Student: How does an antibody grip a site crowded with acidic side chains, yet broken up by greasy patches and a pair of arginines?

Tutor: It has to match the charges locally while covering the nonpolar surface. Here the site belongs to an ImmA/IrrE family metallo-endopeptidase from Weissella. All the structures and binding effects we discuss are computed predictions, not laboratory measurements.

Student: The target sequence is MNETLIVGGTPYEVIEVEVIDNDPMIWGQTVYEKHQLLIKQGLDDVRKRQTIIHELLHAIFFESGYAEHEEEMVNRLGITLSAIKLVKENDTPETGMSDSELISFGF

The starting antibody Fv is VH: EVQLVESGGGLMRPGGSLKLSCAASGFTFSRSRMSWVRQTPEKRLEWVAYISRSGGSTYYADTEKGRFTISRDNAKNTLYLQLSSLKIEDTAMYYCVREAGFISGAYYWGQGTSVTVSS VL: DIKMTQSPSSMYASLGERVTFTCKASQDIYEGLSWFQQRPGKSPKTLIYRADYLVDGVPSRFSGSGSGQDYSLTISSLEYEDMGVYFCLQGFSRPYTFGGGTKLELK

The two are predicted to dock like this:
Amino acid sequence: MNETLIVGGTPYEVIEVEVIDNDPMIWGQTVYEKHQLLIKQGLDDVRKRQTIIHELLHAIFFESGYAEHEEEMVNRLGITLSAIKLVKENDTPETGMSDSELISFGF
Amino acid sequence: EVQLVESGGGLMRPGGSLKLSCAASGFTFSRSRMSWVRQTPEKRLEWVAYISRSGGSTYYADTEKGRFTISRDNAKNTLYLQLSSLKIEDTAMYYCVREAGFISGAYYWGQGTSVTVSS
Amino acid sequence: DIKMTQSPSSMYASLGERVTFTCKASQDIYEGLSWFQQRPGKSPKTLIYRADYLVDGVPSRFSGSGSGQDYSLTISSLEYEDMGVYFCLQGFSRPYTFGGGTKLELK
């Protein structure tokens, strides 16, 4: 099943594949010239979401004019982005953070 | 199959220079981040240098900064490490390392090339 | 720099024994942890990537576990060919850093 992400007005197709670049240890790849985010089949939902966000960030940097960008930075931003929560007013639980809302990227 | 074959090691005197090469095959070299890792005679592993897919970004361990230069030729599928101002402490087995996708953290190791620096 | 503390530094074990090596990071590395085996006279070989994924062709007696700062490699039933040195590596943040290794010797 393929989904589309619009990145700066450019549609990127999210494509699940059995293997990327003949290497089962590759979980994701951004193919800029084809506007594709390749995602390895069989990842659990958490790792799939992390991988999609990581590859999406590559596309975001590229479409923003940063063809050169650091993998470490992409990984760290991806971790932070994956954990973003929308906290509404009066959401102040005494023992922990409310789970009233997390931003979902629809992956 | 991923193959990484290092060459160019040898016996050197302190202050000398040497250029190591790594011939790569079995994967799309231009899409891979590449590194050099060395193993000291005490068997400690030390990360030496990293180079981005295009060669536009490089990073060096602090102890080698200014003395070593990592480079790549994507048309020839070859990674390089220029060693300059060699010290006895640079004696090690030098490995070419391919990183297969950063998020997964997978690494492929070459066979190594030996560099010995002695008076 | 992220410090990787590997324990024990050496271990004697008998054939068929269950052995476990540990690796502790000085900060969260988000499962960016790999395990390598180095047999005498050979280059390192990746066994485990992303903390708990087994490389194809590595025997199923090897397993990885852990999260956050604490990681383990387990050999469920030791075989003679498992002798050598085992290293962990964090690939989360540059400079990438190795543990000091665990030398596994036959008792």
């Amino acid at each position: 099943m393929n989904e589309t992400l619009i990145v700066g007005g450019t549609p990127y197709e999210v494509i699940e594949v059995e293997v990327i670049d003949n290497d089962p240890m590759i979980w994701g790849q951004t193919v800029y010239e084809k506007h594709q985010l390749l995602i390895k089949q069989g990842l659990d939902d958490v790792r799939k979401r992390q991988t999609i966000i990581h590859e999406l960030l590559h596309a975001i940097f590229f479409e923003s004019g940063y063809a050169e960008h650091e993998e470490e930075m992409v990984n760290r931003l991806g971790i932070t982005l994956s954990a973003i929560k929308l906290v509404k007013e009066n959401d102040t639980p005494e023992t922990g953070m409310s789970d009233s809302e997390l931003i979902s990227f629809g992956f | 199959e991923v193959q990484l074959v290092e060459s160019g090691g040898g016996l050197m005197r302190p202050g000398g220079s040497l250029k190591l090469s790594c011939a790569a095959s079995g994967f799309t070299f231009s899409r891979s981040r590449m590194s050099w890792v060395r193993q000291t005679p005490e068997k400690r592993l030390e990360w030496v240098a990293y180079i981005s897919r295009s060669g536009g970004s490089t990073y060096y361990a602090d102890t080698e900064k200014g003395r070593f230069t990592i480079s790549r030729d994507n048309a020839k599928n070859t990674l390089y490490l220029q060693l300059s101002s060699l010290k006895i402490e640079d004696t090690a087995m030098y490995y070419c390392v391919r990183e297969a996708g950063f998020i997964s953290g997978a690494y492929y190791w070459g066979q190594g090339t030996s560099v010995t620096v002695s008076s | 720099d992220i410090k990787m503390t590997q324990s024990p530094s050496s271990m004697y074990a008998s054939l068929g024994e269950r052995v476990t090596f540990t690796c502790k990071a000085s900060q969260d590395i988000y499962e960016g942890l790999s395990w390598f085996q180095q047999r005498p006279g050979k280059s390192p070989k990746t066994l485990i990537y992303r903390a708990d994924y087994l490389v194809d062709g590595v025997p199923s007696r090897f397993s990885g576990s852990g999260s956050g700062q604490d990681y383990s490699l387990t050999i469920s039933s030791l075989e003679y060919e498992d002798m050598g040195v085992y290293f962990c590596l964090q690939g989360f943040s540059r400079p990438y850093t190795f543990g000091g290794g665990t030398k596994l010797e036959l008792k």

How do we refer to their residues?

Tutor: Numbering runs sequentially along each chain. H: and L: mark the antibody's heavy and light chains, and target residues have no prefix. Each candidate is built on the best design so far and compared with it.

Student: What happens with H:S52Y in CDR-H2 and H:A100I in CDR-H3?

Tutor: The modelled interaction gets weaker, so we keep the starting design. H:Ile100 rests against Met25 and Ile26, which the alanine only grazed, while H:Tyr52 trades a faint contact with Glu68 for faint ones with Glu70 and Glu71. These contacts do not explain the decline.

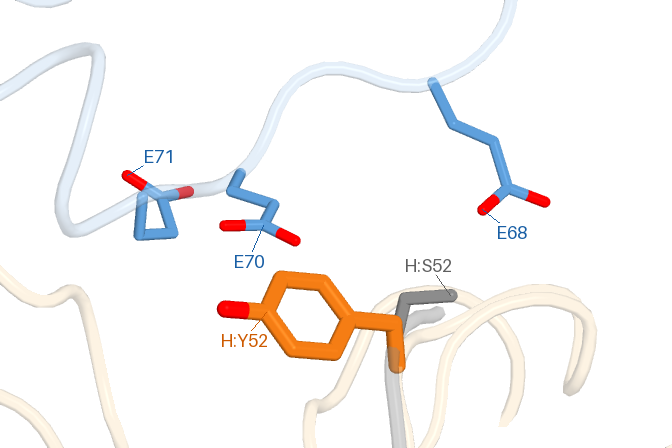
H:S52Y near Glu68, Glu70 and Glu71, with the old side chain gray, the new one orange and target residues blue. Each close-up shows one of several predicted models, with close polar atoms joined by dashes; a bond that most other predictions lack is treated as absent in the text.

Student: And H:R33T in CDR-H1 with L:R50K in CDR-L2?

Tutor: The modelled interface improves, and both edits carry forward. H:Thr33 largely gives up the arginine's packing on Glu71. L:Lys50 loses a hydrogen bond to Gln50 but stays on Trp27 and now lies against Arg47. A slimmer cation may fit better beside that arginine, though either edit could be responsible.

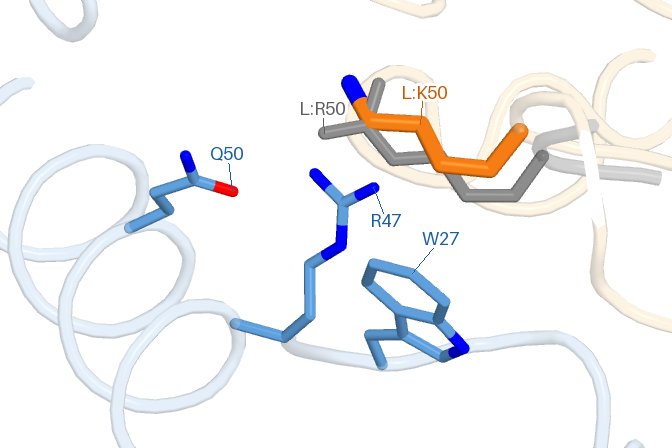
L:R50K with Trp27, Arg47 and Gln50.

Student: What about L:Y49N in the framework and L:D56T in CDR-L2?

Tutor: This pair is predicted to be harmful and is dropped. L:Thr56 fits more closely against Pro24, but L:Asn49 hardly reaches Met25, whereas the tyrosine covered both Met25 and Trp27. A small amide is probably a poor substitute for a ring on this greasy patch.

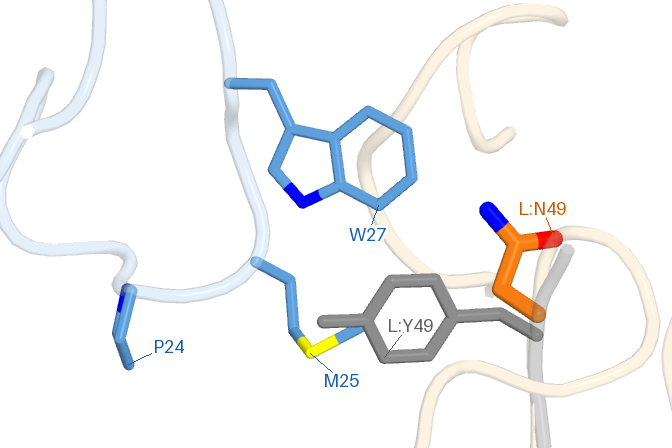
L:Y49N with Pro24, Met25 and Trp27.

Student: Suppose we make H:T33E, plus H:I103V in CDR-H3.

Tutor: That is expected to enhance affinity, giving a new best design so far. H:Glu33 restores packing on Glu71 and hydrogen-bonds to its backbone. H:Val103 keeps the isoleucine's contacts with Trp27 and His54, adds Gly28 and Thr51, and pairs backbone to backbone with Trp27. The shorter side chain may let the loop settle closer, but the two effects cannot be separated.

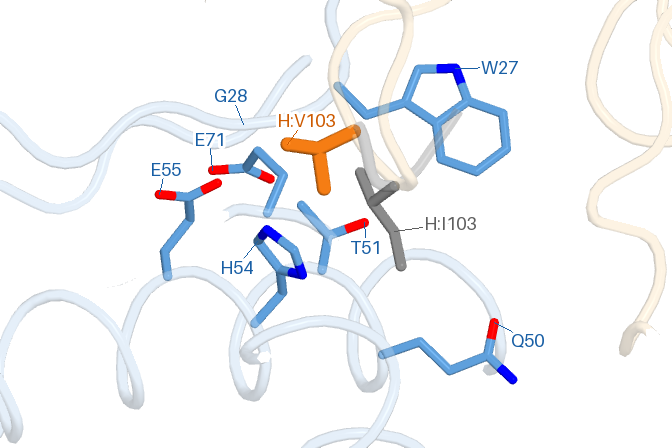
H:I103V with target residues including Trp27, Gly28, Thr51 and His54.

Student: How do H:Y50V in CDR-H2 and H:R98L in CDR-H3 fare?

Tutor: The modelled interface deteriorates sharply, and neither is kept. H:Tyr50 lay against Glu70 and H:Arg98 formed a salt bridge with Asp23, while their replacements make no lasting contact. The antibody also shifts on the target, suggesting that at least one of them helped position it.

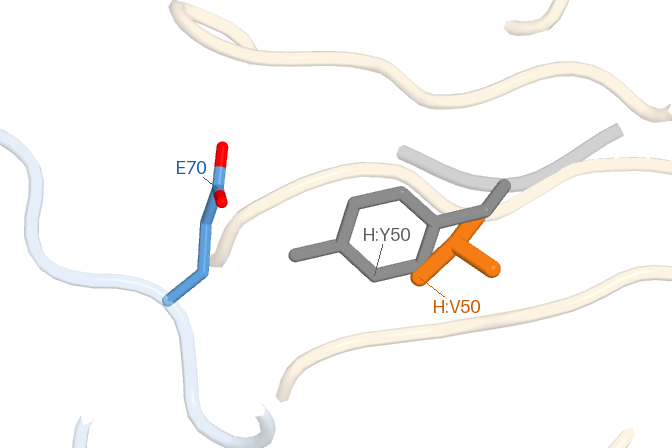
H:Y50V with Glu70.

Student: What follows from H:E99R and H:G101D, both in CDR-H3?

Tutor: The modelled interaction gets stronger, and we adopt both. Glycine made no steady contact, but H:Asp101 nestles against Ile26 and Trp27 and hydrogen-bonds to the backbone of Trp27 and Gly28. Backbone amides are good partners for a carboxylate, which may offset having Glu55 nearby. Neither residue at H:99 holds onto the target, so any contribution there is probably indirect.

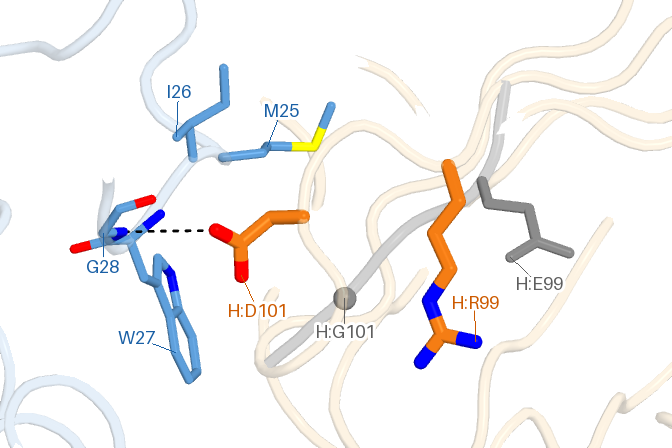
H:G101D and H:E99R with Met25, Ile26, Trp27 and Gly28, the old binder laid onto the new pose.

Student: What of H:S57R in CDR-H2 together with L:K50D?

Tutor: They are expected to reduce affinity greatly and are discarded. H:Arg57 lies against Glu70, which the serine only brushed, and L:Asp50 replaces repulsion from Arg47 with a salt bridge. However, L:Glu31 loses its own bridge to Arg47, and L:Tyr53 its hydrogen bond to Asp44. The new charge pair may simply displace existing interactions, though that hardly accounts for so large a drop.

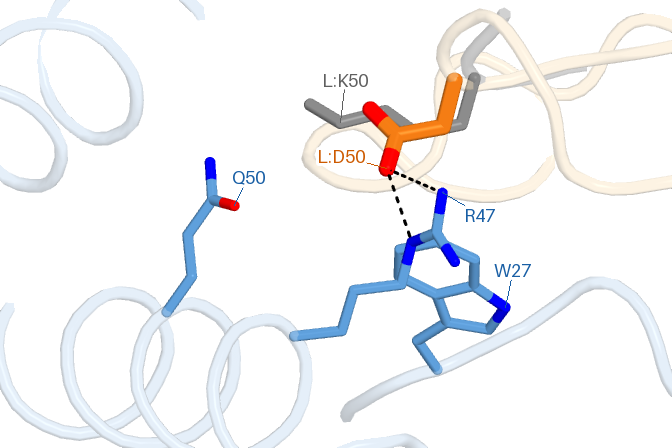
L:K50D with Trp27, Arg47 and Gln50.

Student: In CDR-L3, what do L:R94N and L:Y96K do?

Tutor: They are predicted to be harmless but no advance, so the design stays as it is. The arginine's salt bridges to Glu70 and Glu72 disappear, as does the tyrosine's hydrogen bond to Glu72. Yet L:Asn94 bonds to Glu72 through both backbone and side chain, and L:Ser93 adds another bond, which may compensate.

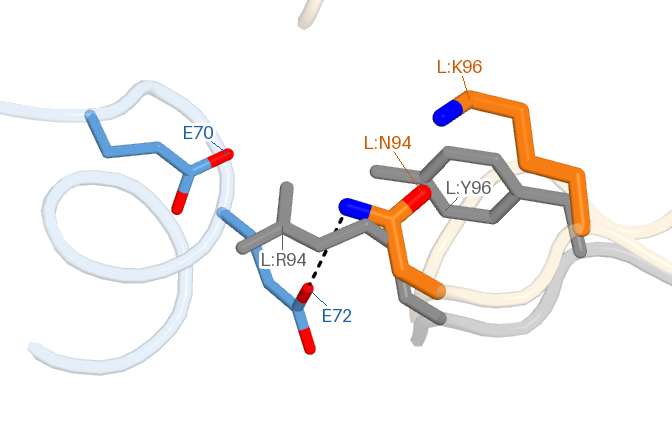
L:R94N and L:Y96K with Glu70 and Glu72.

Student: And L:D56N combined with L:R94L?

Tutor: The modelled interaction is essentially unchanged, and we pass over this candidate. L:Asn56 skims Pro24 just as the aspartate did. L:Leu94 cannot form salt bridges, but its backbone still bonds to Glu72, and L:Ser93 again joins in. The positive charge at L:94 therefore seems dispensable.

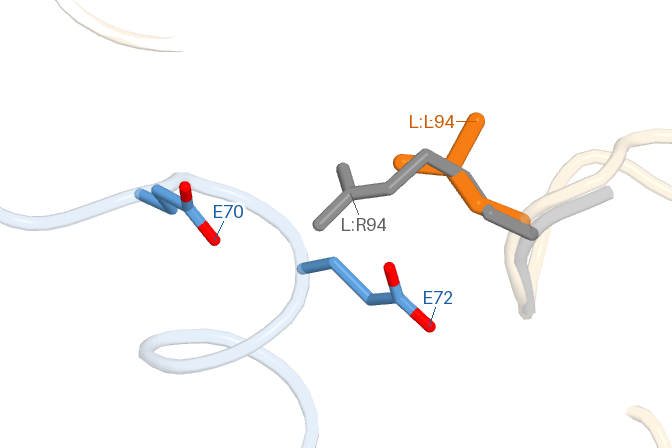
L:R94L with Glu70 and Glu72.

Student: What if H:D101G and L:K50R restore two original residues?

Tutor: The modelled interface deteriorates, so H:Asp101 and L:Lys50 stay. L:Arg50 touches Trp27 and Arg47 much as lysine does, but glycine gives up the packing on Trp27 and both bonds to the target's backbone. That points toward the aspartate being useful, without clearing the arginine.

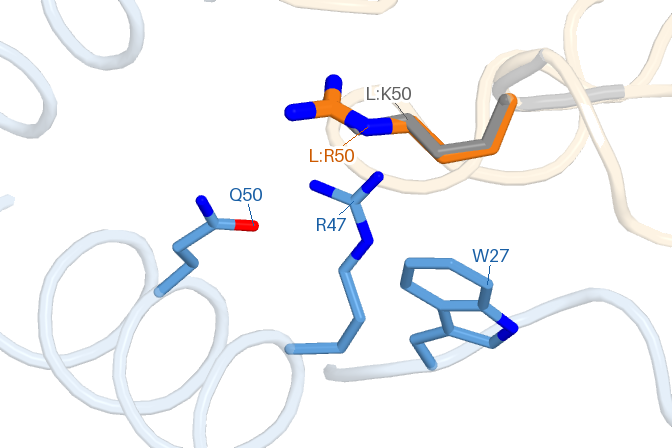
L:K50R with Trp27, Arg47 and Gln50.

Student: How about H:A100P with L:R94Y?

Tutor: This candidate is predicted to be very harmful and is set aside. L:Tyr94 leans on Glu72 but loses the backbone hydrogen bond as well as the salt bridges. H:Pro100 gains packing on Ile26, while its neighbour H:Asp101 stops packing on Trp27. Either the missing bond or a proline-constrained loop could be costly.

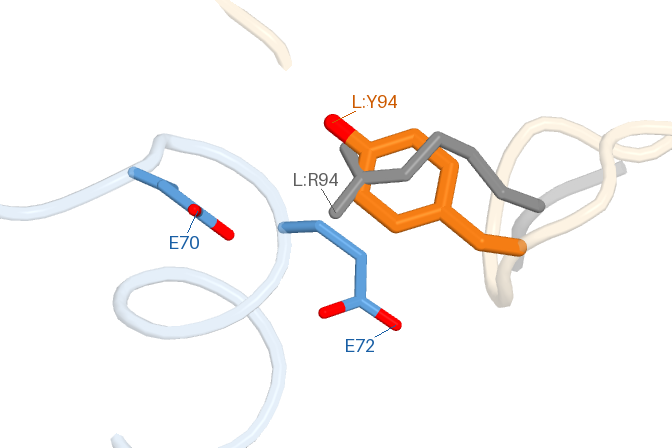
L:R94Y with Glu70 and Glu72.

Student: And the neighbouring edits L:S93L and L:R94V?

Tutor: The modelled interaction gets much weaker, so we keep neither. L:Leu93 lies against Arg76, which serine scarcely reached, and L:Val94 touches Glu72 without salt bridges or the backbone bond. L:Tyr96 loses its bond there too. Both tolerated replacements at L:94 kept that backbone bond and both damaging candidates lack it, so it may matter, although each carries a second edit.

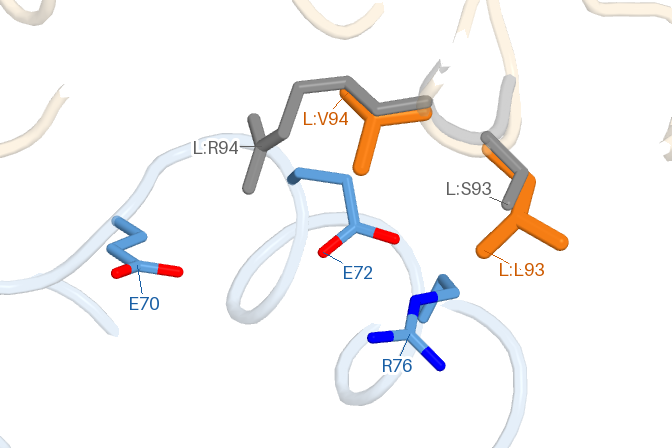
L:R94V and L:S93L with Glu70, Glu72 and Arg76.

Student: What comes of H:R53Q in CDR-H2 and L:Y30F in CDR-L1?

Tutor: Affinity is expected to stay about level, and they are not adopted. H:Gln53 holds Glu71 with a hydrogen bond in place of a salt bridge, and L:Phe30 covers Ile79 as tyrosine did. Apparently neither the charge nor the hydroxyl is essential.

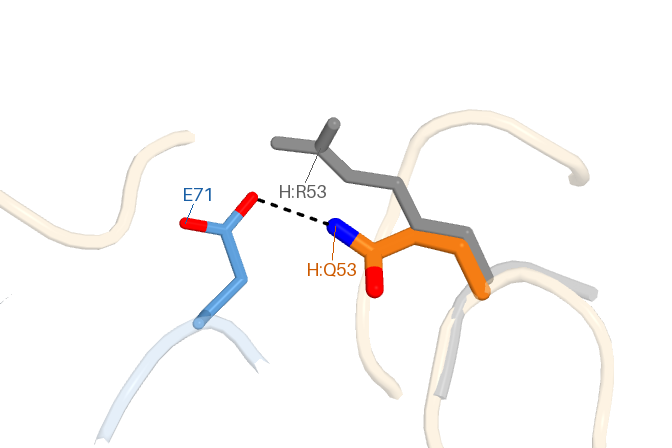
H:R53Q with Glu71.

Student: What do the predictions say about H:S57D and H:R98I?

Tutor: A large loss of affinity is expected, and the pair is dropped. H:Asp57 puts a negative charge beside Glu68 where serine was neutral, and H:Ile98 abandons the salt bridge to Asp23. Both candidates that remove H:Arg98 fare very badly, which suggests an anchor, though repulsion could contribute here.

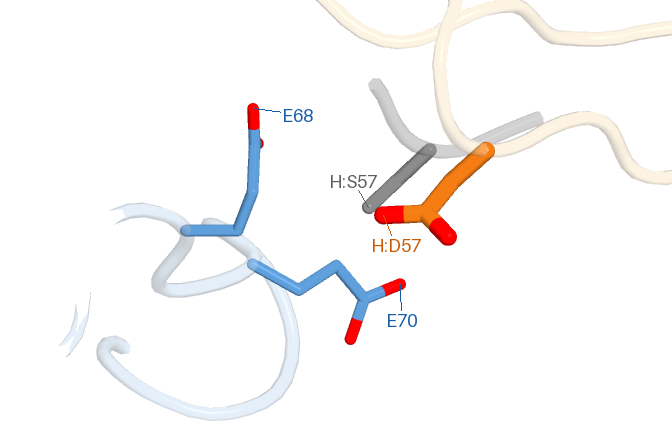
H:S57D with Glu68 and Glu70.

Student: And H:S54T in CDR-H2 with L:Y30P?

Tutor: The modelled interface holds roughly steady, so nothing is carried forward. Threonine preserves the serine's hydrogen bond to Glu68, and H:Ser57 adds one. L:Pro30 lets go of Ile79 and L:Phe92 leaves Arg76, so that edge of the site may contribute little.

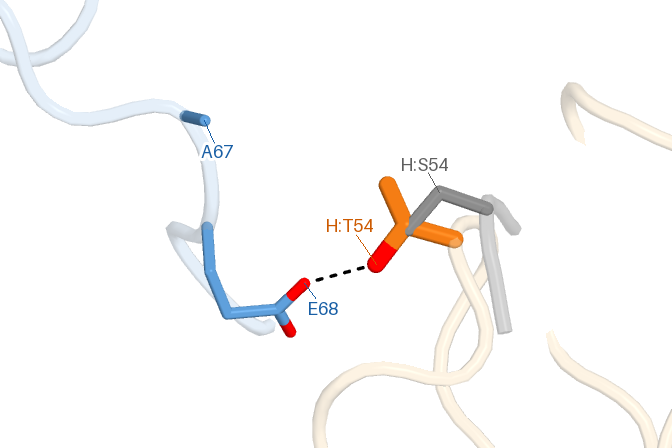
H:S54T with Ala67 and Glu68.

Student: What about H:S52R, along with H:S104G in CDR-H3?

Tutor: Together they are predicted to be harmful, and both serines stay. H:Arg52 turns a faint contact into a salt bridge with Glu68, packing on Glu70 and a bond to the His69 backbone. H:Gly104, however, loses the bond to the Met25 backbone and most contact with Trp27. That loss may outweigh the gains, or H:52 may dislike bulk, as the tyrosine candidate also hints.

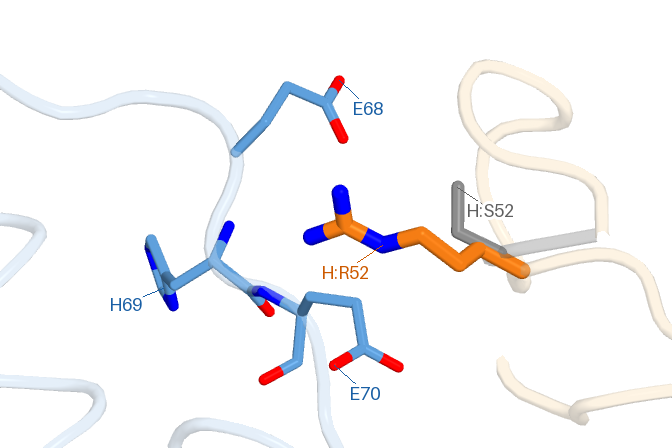
H:S52R with Glu68, His69 and Glu70.

Student: How does H:V103S do alongside L:K50R?

Tutor: The modelled interaction gets weaker, and we decline both. Valine touched Trp27, Gln50 and His54, whereas serine reaches only Trp27, and H:Asp101 loses its bond to Gly28. A small polar residue probably underfills this pocket. L:Arg50 keeps the lysine's contacts, but it appears in both this decline and an earlier one, so it may share the blame.

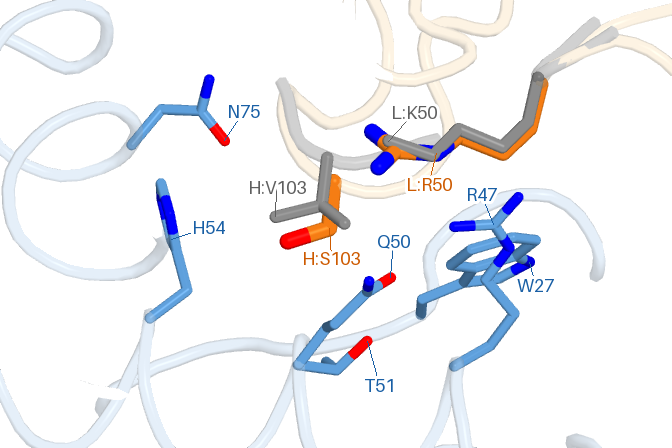
H:V103S and L:K50R with target residues including Trp27, Arg47, Gln50 and His54.

Student: And H:R31P in CDR-H1 with H:Y108L in CDR-H3?

Tutor: The modelled interface deteriorates severely, so neither is retained. H:Arg31 paired with Asp21 and lay against Gln29, while H:Tyr108 bonded to Asp23 and covered Met25. Neither replacement makes steady contact, and H:Asp101 loses both bonds to the target's backbone. The Asp21 bridge also vanishes in harmless candidates, so the lost tyrosine or the proline's rigidity is a likelier cause.

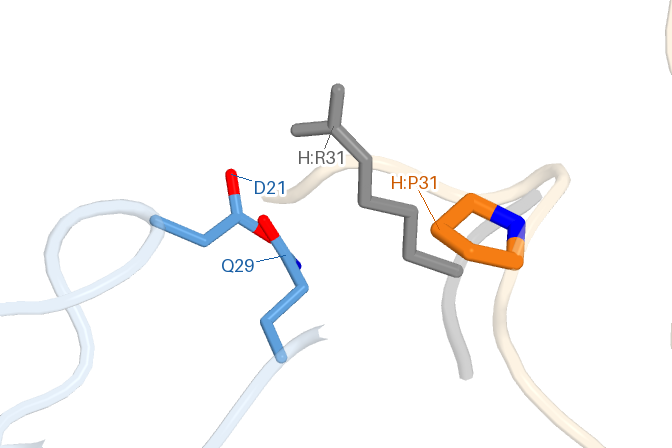
H:R31P with Asp21 and Gln29.

Student: Which design comes out best overall?

Tutor: The one that differs from the start by H:R33E, H:E99R, H:G101D, H:I103V and L:R50K. Its interface is confidently modelled, and it is expected to bind much more strongly than the starting antibody.

Its sequence is VH: EVQLVESGGGLMRPGGSLKLSCAASGFTFSRSEMSWVRQTPEKRLEWVAYISRSGGSTYYADTEKGRFTISRDNAKNTLYLQLSSLKIEDTAMYYCVRRADFVSGAYYWGQGTSVTVSS VL: DIKMTQSPSSMYASLGERVTFTCKASQDIYEGLSWFQQRPGKSPKTLIYKADYLVDGVPSRFSGSGSGQDYSLTISSLEYEDMGVYFCLQGFSRPYTFGGGTKLELK

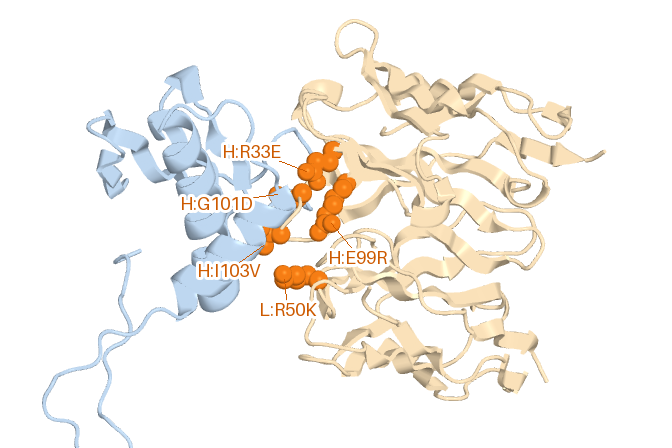
The whole final complex, with the target pale blue, the binder pale orange and side chains that differ from the start as orange spheres.

Student: So what does this target want from a binder?

Tutor: With the caution that every edit was paired, the predictions favor a close fit of CDR-H3 along the stretch from Asp23 to Gly28. That means arginine at H:98 and tyrosine at H:108 for Asp23, aspartate at H:101 and serine at H:104 for the exposed backbone, and a compact hydrophobic residue at H:103 between Trp27 and His54. H:Phe102, never varied, sits against His54, Glu71, Glu72 and Asn75.

In the light chain, they favor an aromatic ring at L:49 over Met25 and Trp27, lysine at L:50, and a residue at L:94 that preserves the backbone bond to Glu72. The charges at H:53 and L:94 and the ring at L:30 look negotiable.

They argue against stripping side chains from the Asp23 to Trp27 patch, enlarging H:52, or placing either charge at H:57. An extra salt bridge is no guarantee of a gain, and the predictions favor protecting the backbone hydrogen bonds and close packing first.